How does a protein grip a largely helical surface where greasy side chains lie among polar and charged ones? Burying hydrocarbon is generally favorable, but burying a polar group strips away its water, and something has to repay that cost. That was the problem for a nanobody directed at the cyanobacterial heterocyst frequency control protein PatD.

The target had this sequence: MTDANNDPTAVELLTQFVELLTGVQHCAQAAQVDGRSLQQQFLQAQQLYQTQLLPTLMATPSAERLLSYQTEINRALRLLGMDVAFLQSAKNSLTLQKRQAQMQKQLQTLLEFCQGLQVAMDE

The nanobody started from this one: QWQLVESGGGLVQAGGSLRLSCTASGFTSIPALMGWYRQTAGNEREWVAFIYRYGSPVYADSVKGRFTISRDNAKNTVYLQMNSLKPEDTAVYYCAATRPFSATPSWGQGTPVTVSS

In silico complex, binder last:
Amino acid sequence: MTDANNDPTAVELLTQFVELLTGVQHCAQAAQVDGRSLQQQFLQAQQLYQTQLLPTLMATPSAERLLSYQTEINRALRLLGMDVAFLQSAKNSLTLQKRQAQMQKQLQTLLEFCQGLQVAMDE
Amino acid sequence: QWQLVESGGGLVQAGGSLRLSCTASGFTSIPALMGWYRQTAGNEREWVAFIYRYGSPVYADSVKGRFTISRDNAKNTVYLQMNSLKPEDTAVYYCAATRPFSATPSWGQGTPVTVSS
Repeated sequence: MTDANNDPTAVELLTQFVELLTGVQHCAQAAQVDGRSLQQQFLQAQQLYQTQLLPTLMATPSAERLLSYQTEINRALRLLGMDVAFLQSAKNSLTLQKRQAQMQKQLQTLLEFCQGLQVAMDE
Repeated sequence: QWQLVESGGGLVQAGGSLRLSCTASGFTSIPALMGWYRQTAGNEREWVAFIYRYGSPVYADSVKGRFTISRDNAKNTVYLQMNSLKPEDTAVYYCAATRPFSATPSWGQGTPVTVSS
């Protein structure tokens, strides 16, 4: 396990990213979705990834080995953003439930890539 | 596999206070997210508040300013201080915790809160 005595490490940032993603899930599971809270949590996750986590990963000696995880996480994060938008445009409760399930599956896939990234960082 | 144990529910008059607590046990990892949901009779479970291991708390609009969530990572325990309680807060309150890298929370058995007028 890699630790640093200075700015947040990639592991610490990845942990924070994963926590923000689970916050998105909690906001999305409500019977009455609060679109403002959902979007705010997603934007926080996206901002952490783009401005802190990704640059930190690209600065490590392992950057080339981790590129496939970064590519998959970036793609999955973009798809999750579309799910957030689709959820807020749902016209009825049946459509809402279907979009919540799709988002749950997408989020689980993204978290699995994050887990793979963490394991690969320790190699 | 870890378990969630809630305590602190009960009967209280409107305007009163209760403090809920929930401890996650399982001994292998600190939950990434801990929080509270509630369920009224005949309705779906709704989130109330959650707190990140490293971050600020998040509250549903209906409880902002009245409820405070806090967390003790050394004990894997989350607390919900509920003040200025209203009859609308009557519900079974469920603790939730999310394992790292899982989108699906684990749930406690629930602790009933009744707020009488």

Every structure and change in binding here was predicted by computation, and none was observed in an experiment. Residues are numbered sequentially along each chain, without an antibody scheme. All mutations were in the nanobody, and each variant was built on and compared with the working design, the best up to that point.

Tyr52Arg/Pro105Ala, in CDR2 and CDR3, was predicted to be deleterious. Neither this variant nor the starting nanobody could be placed reliably on PatD, so no contacts explained the difference.

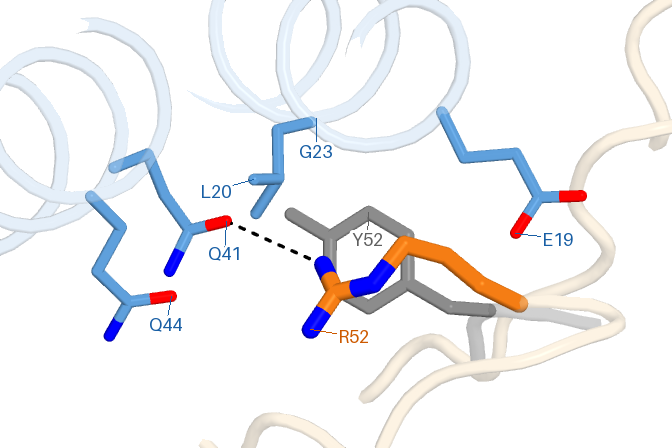
Tyr52Arg near target Glu19, Leu20, Gly23 and Gln41, with the old side chain gray, the new one orange and target residues blue. Dashes in these pictures mark polar contacts in a single prediction; the text goes by what most predictions agree on, which may be fewer bonds.

Ala103Asn/Pro105His made binding less likely, by the model. Both mutations put larger, more polar groups into CDR3, but the binding geometry remained uncertain, and the starting sequence stayed.

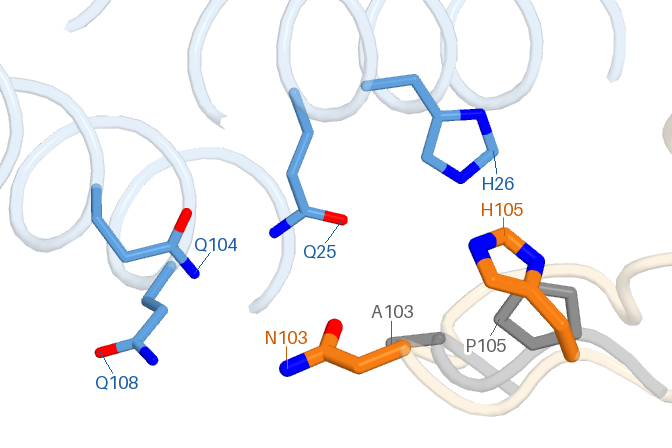
Ala103Asn/Pro105His near target Gln25, His26, Gln104 and Gln108, with the old binder laid onto the new pose.

For Leu33His/Tyr52Ile, the prediction was deleterious. CDR1 lost an aliphatic side chain while CDR2 gained one, and again there was no dependable interface to interpret.

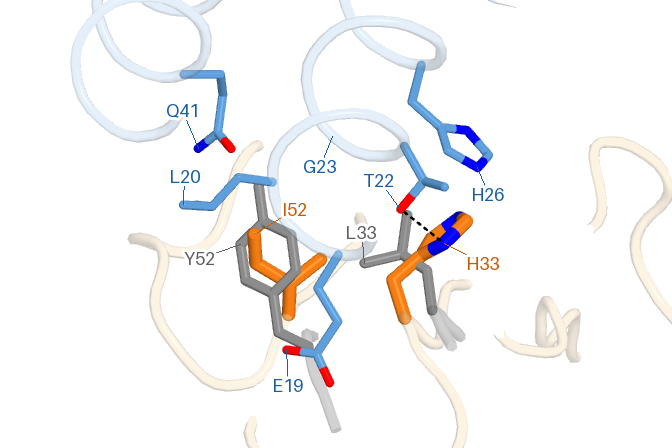
Leu33His/Tyr52Ile beside target Glu19, Thr22, Gly23 and His26.

Pro105Ile was predicted to be beneficial and gave a new working design. The nanobody now had a well-defined placement, with its Ile105 against target His26. A branched hydrocarbon can cover a histidine ring, and this one plausibly anchored CDR3.

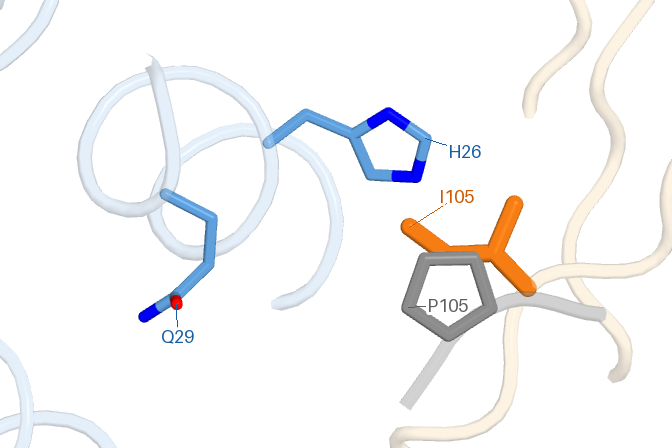
Pro105Ile beside target His26 and Gln29.

With Ala32Ile, in CDR1, the model found binding more likely, and the mutation was kept. Alanine had only grazed target Glu19, whereas isoleucine lay against target Val18, Glu19 and Thr22. Even polar residues offer carbon surface, and the longer side chain probably buried more of it.

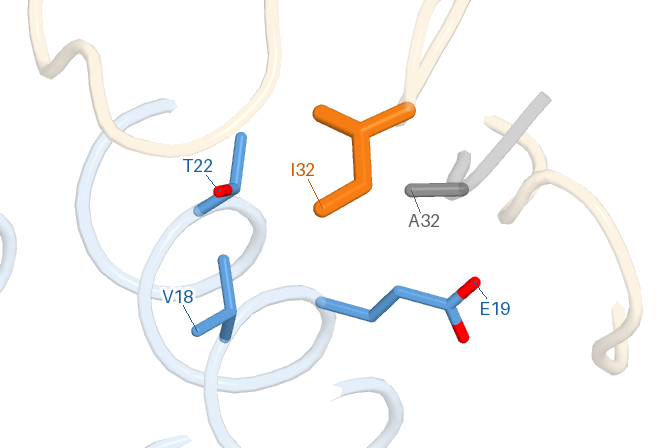
Ala32Ile with target Val18, Glu19 and Thr22.

Next door, Leu33Tyr was predicted to be strongly deleterious. Leucine had rested on target Thr22 and His26. Tyrosine kept both and added target Gly23, but the binder's Ile32 lost its contact with target Val18. The ring may have been too bulky to let CDR1 sit as before.

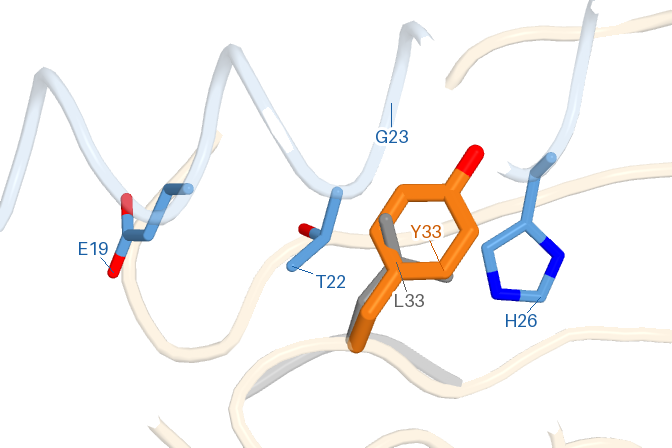
Leu33Tyr with target Glu19, Thr22, Gly23 and His26.

Tyr52Thr/Arg53Leu came out as beneficial in the prediction, and both were carried forward. Binder Tyr52 had covered target Glu19, Leu20 and Gly23 and hydrogen-bonded to target Gln41, while binder Arg53 had formed a salt bridge with Glu19. Now the threonine packed against that glutamate and hydrogen-bonded to it, and the leucine made a backbone hydrogen bond with it.

Binder Tyr54 also gained a backbone hydrogen bond there and a contact with target Thr15, although binder Glu44 lost its bond to target Gln97. A closer fit of CDR2 around the glutamate may have outweighed the lost salt bridge, but neither mutation could be credited alone.

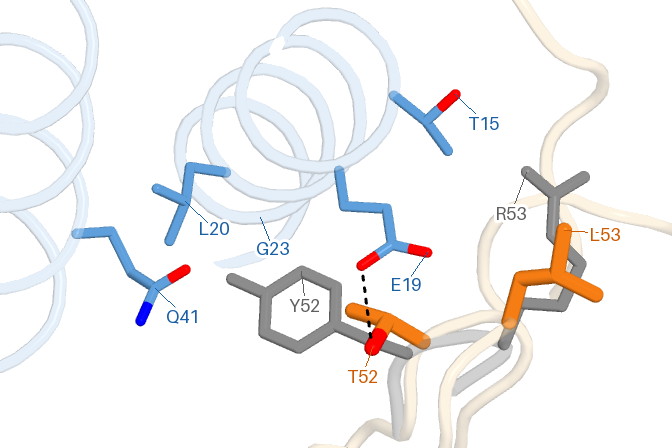
Tyr52Thr/Arg53Leu among target Thr15, Glu19, Leu20, Gly23 and Gln41.

Leu33Ile left the nanobody less likely to bind, according to the model. Both isomers touched target Thr22 and His26, yet the hydrogen bond from binder Thr52 to target Glu19 disappeared. Branching nearer the backbone perhaps nudged the neighboring loop, which would make shape matter here as well as size.

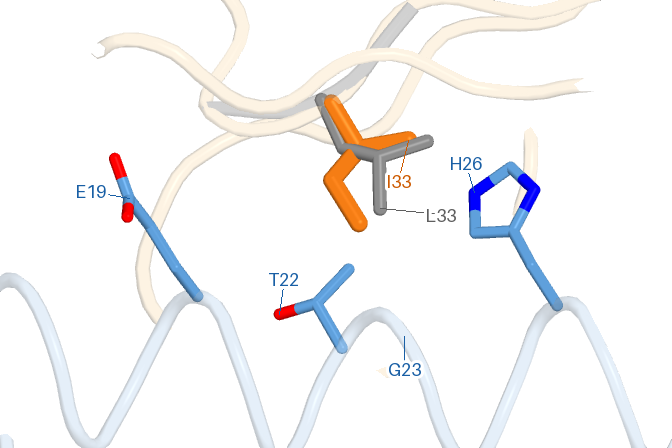
Leu33Ile beside target Glu19, Thr22, Gly23 and His26.

Pro100Leu/Thr104Glu was predicted to be beneficial, and the pair joined the working design. Proline had made no lasting contact, while leucine reached target Val18. Binder position 104 merely brushed target Gln104 and Gln108 both before and after. The new hydrophobic contact was the more apparent explanation, though the mutations were not tested apart.

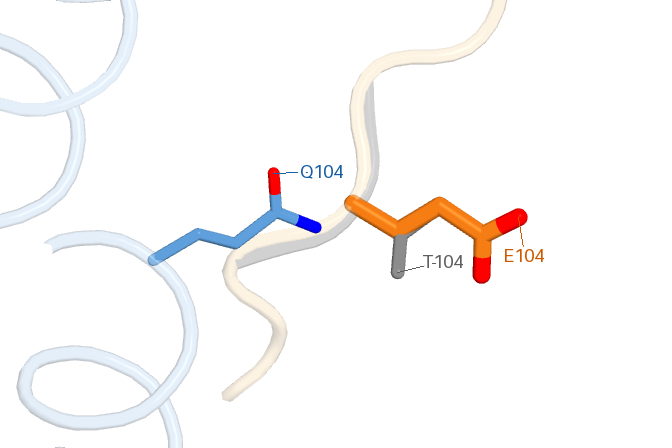
Thr104Glu beside target Gln104.

Phe50Met/Tyr59Phe lowered the modelled likelihood of binding. Binder Phe50 had spanned target Gly23, His26, Cys27 and Gln41, and methionine retained only the glycine and glutamine. Binder position 59 stayed at the fringe of target Ser37. Glycine leaves a hollow on a helix, and a broad ring probably covered that area better than a flexible chain.

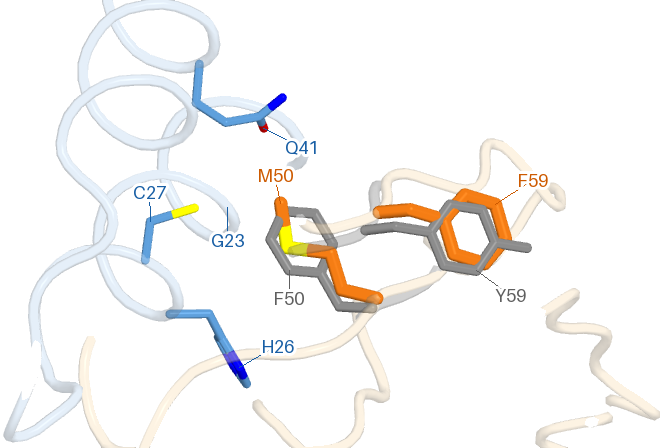
Phe50Met/Tyr59Phe with target Gly23, His26, Cys27 and Gln41.

Val58Tyr was deleterious, by the model. Tyrosine leaned on target Gln41, which valine had scarcely reached, and binder Tyr54 gained contact with target Gln16. However, binder Thr52 lost its hydrogen bond to target Glu19, so the extra packing may have come at the price of displacing CDR2.

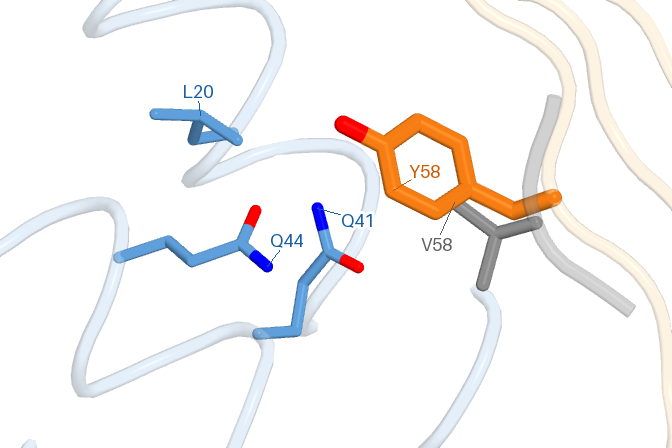
Val58Tyr near target Leu20, Gln41 and Gln44.

Ser102Tyr made predicted binding far less likely. Serine had sat just within reach of target Gln108 and Leu111, and with tyrosine the complex could no longer be modelled with confidence. There may have been no room for a ring at this point in CDR3.

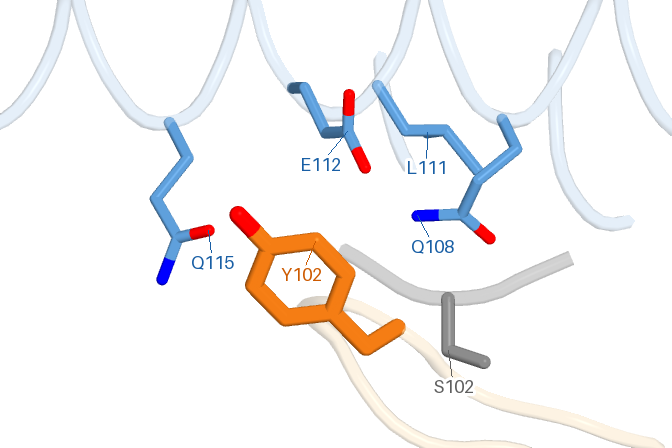
Ser102Tyr laid onto the working design's pose, near target Gln108, Leu111, Glu112 and Gln115.

The prediction for Ile32His/Ala96Leu was strongly deleterious. Binder Ile32 had covered target Val18, Glu19 and Thr22, and binder Ala96 had lightly touched target His26, but now no reliable placement remained. Lost hydrophobic packing, crowding by the leucine, or both could have been responsible.

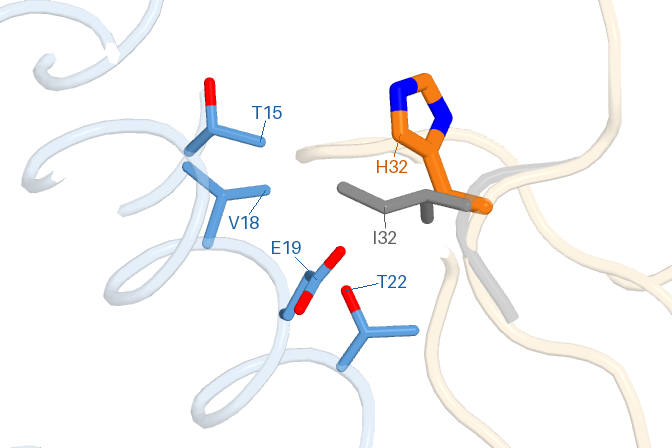
Ile32His laid onto the working design's pose, near target Thr15, Val18, Glu19 and Thr22.

Tyr59Phe/Leu100Asp was much less likely to bind in the model, and its position on PatD became uncertain. Binder Tyr59 had only skimmed target Ser37, whereas binder Leu100 had rested on target Val18. A carboxylate against valine would lose water without gaining a partner, a plausible cause, although a contribution from Tyr59Phe could not be excluded.

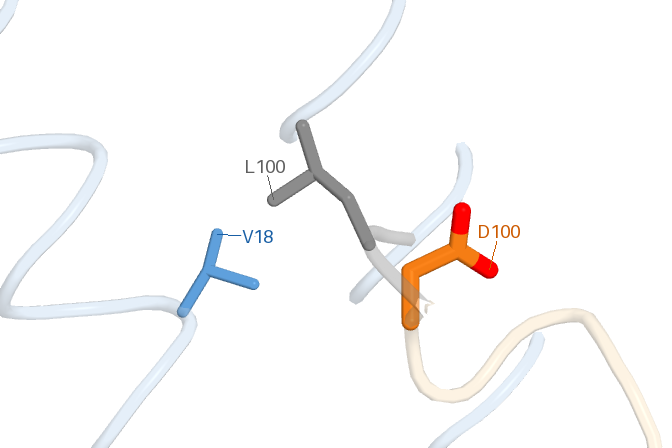
Leu100Asp laid onto the working design's pose, beside target Val18.

Ser29Phe/Thr52Glu was predicted to be severely deleterious, leaving no trustworthy arrangement of the complex. Binder Ser29 had had no regular partner, but Thr52 had hydrogen-bonded to target Glu19. Repulsion between glutamates was a reasonable suspicion, with the phenylalanine's part unknown.

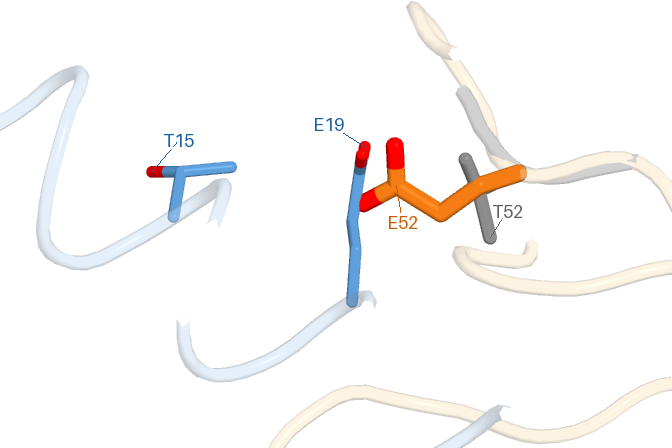
Thr52Glu laid onto the working design's pose, near target Thr15 and Glu19.

Pro31Ile/Tyr54Ser/Val58Asn was more likely to bind, by the model, and became the working design. Binder Ser54 gave up the tyrosine's packing on target Thr15 and Glu19, but kept the backbone hydrogen bond to that glutamate and added one from its side chain. Binder Asn58 turned a marginal contact with target Gln41 into a hydrogen bond.

Binder position 31 had no consistent contact either way, and Ile32 slipped off target Val18. Small polar groups apparently suited these polar partners, though the individual contributions remained unresolved.

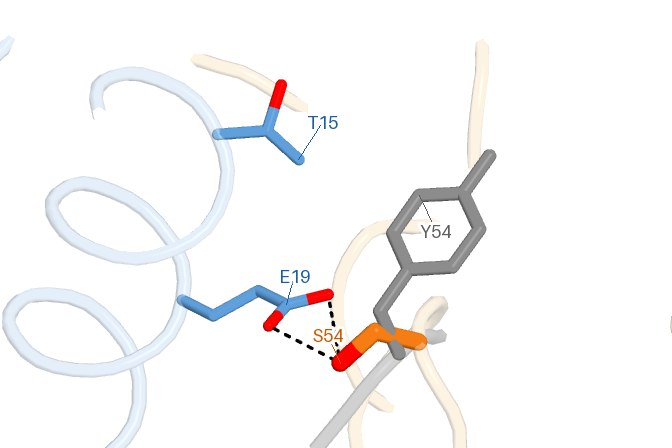
Tyr54Ser beside target Thr15 and Glu19.

Thr52Tyr/Asn58Val/Ile105Pro, which restored the starting residues at those positions, was predicted to be strongly deleterious. The threonine had by now only packed against target Glu19. Tyrosine added target Leu20 and Gly23 and a hydrogen bond to target Gln41, while valine replaced the asparagine's bond to that glutamine with packing. Isoleucine had covered target Gln25, His26 and Gln29, but proline hardly reached the latter two.

Binder Tyr37 and Phe50 also lost their packing on target Ala30 and Gln41, respectively, and the salt bridge from binder Asp61 to target Arg36 broke. Such scattered losses suggested that the whole nanobody had shifted.

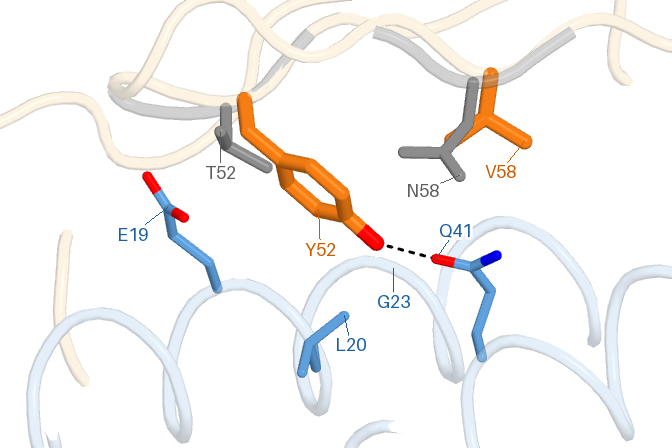
Thr52Tyr and Asn58Val with target Glu19, Leu20, Gly23 and Gln41.

The best design overall therefore carried Pro31Ile/Ala32Ile/Tyr52Thr/Arg53Leu/Tyr54Ser/Val58Asn/Pro100Leu/Thr104Glu/Pro105Ile. It had a confidently modelled interface and was predicted to be far more likely to bind than the start.

Its sequence was: QWQLVESGGGLVQAGGSLRLSCTASGFTSIIILMGWYRQTAGNEREWVAFITLSGSPNYADSVKGRFTISRDNAKNTVYLQMNSLKPEDTAVYYCAATRLFSAEISWGQGTPVTVSS

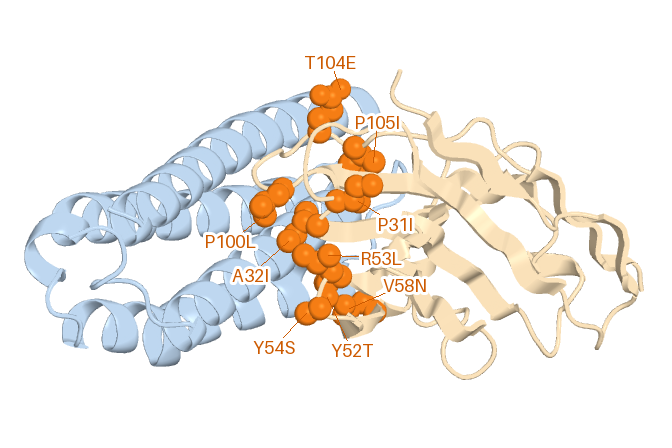
The final complex, with PatD pale blue, the nanobody pale orange and side chains that differ from the start as orange spheres.

So what did PatD want from a binder? The predictions favored aliphatic side chains along the target helix from Val18 to Gln29: binder Leu100 on target Val18, binder Ile32 and Leu33 around target Thr22, and binder Ile105 over target His26, with the ring of binder Phe50 across target Gly23. Around target Glu19 and Gln41, they favored combinations with small, uncharged polar residues, namely binder Thr52, Ser54 and Asn58.

Unchanged residues carried much of the remaining interface. In CDR3, Thr98 hydrogen-bonded to target His26, Phe101 lay against target Val18, Cys114, Gln115 and Gln118, and Ala103 made backbone hydrogen bonds to target Gln25 and Gln108. The framework's Tyr37, Glu44, Arg45, Trp47 and Asp61 held the target stretch from His26 to Ser37.

The predictions disfavored tyrosine at binder positions 33, 58 and 102, and even isoleucine at 33. With less certainty, because other mutations came along, they argued against acidic residues at 52 and 100, histidine at 32, methionine at 50 and tyrosine at 52. Above all, they favored side chains that fitted the local shape and polarity over ones that simply touched more of the target.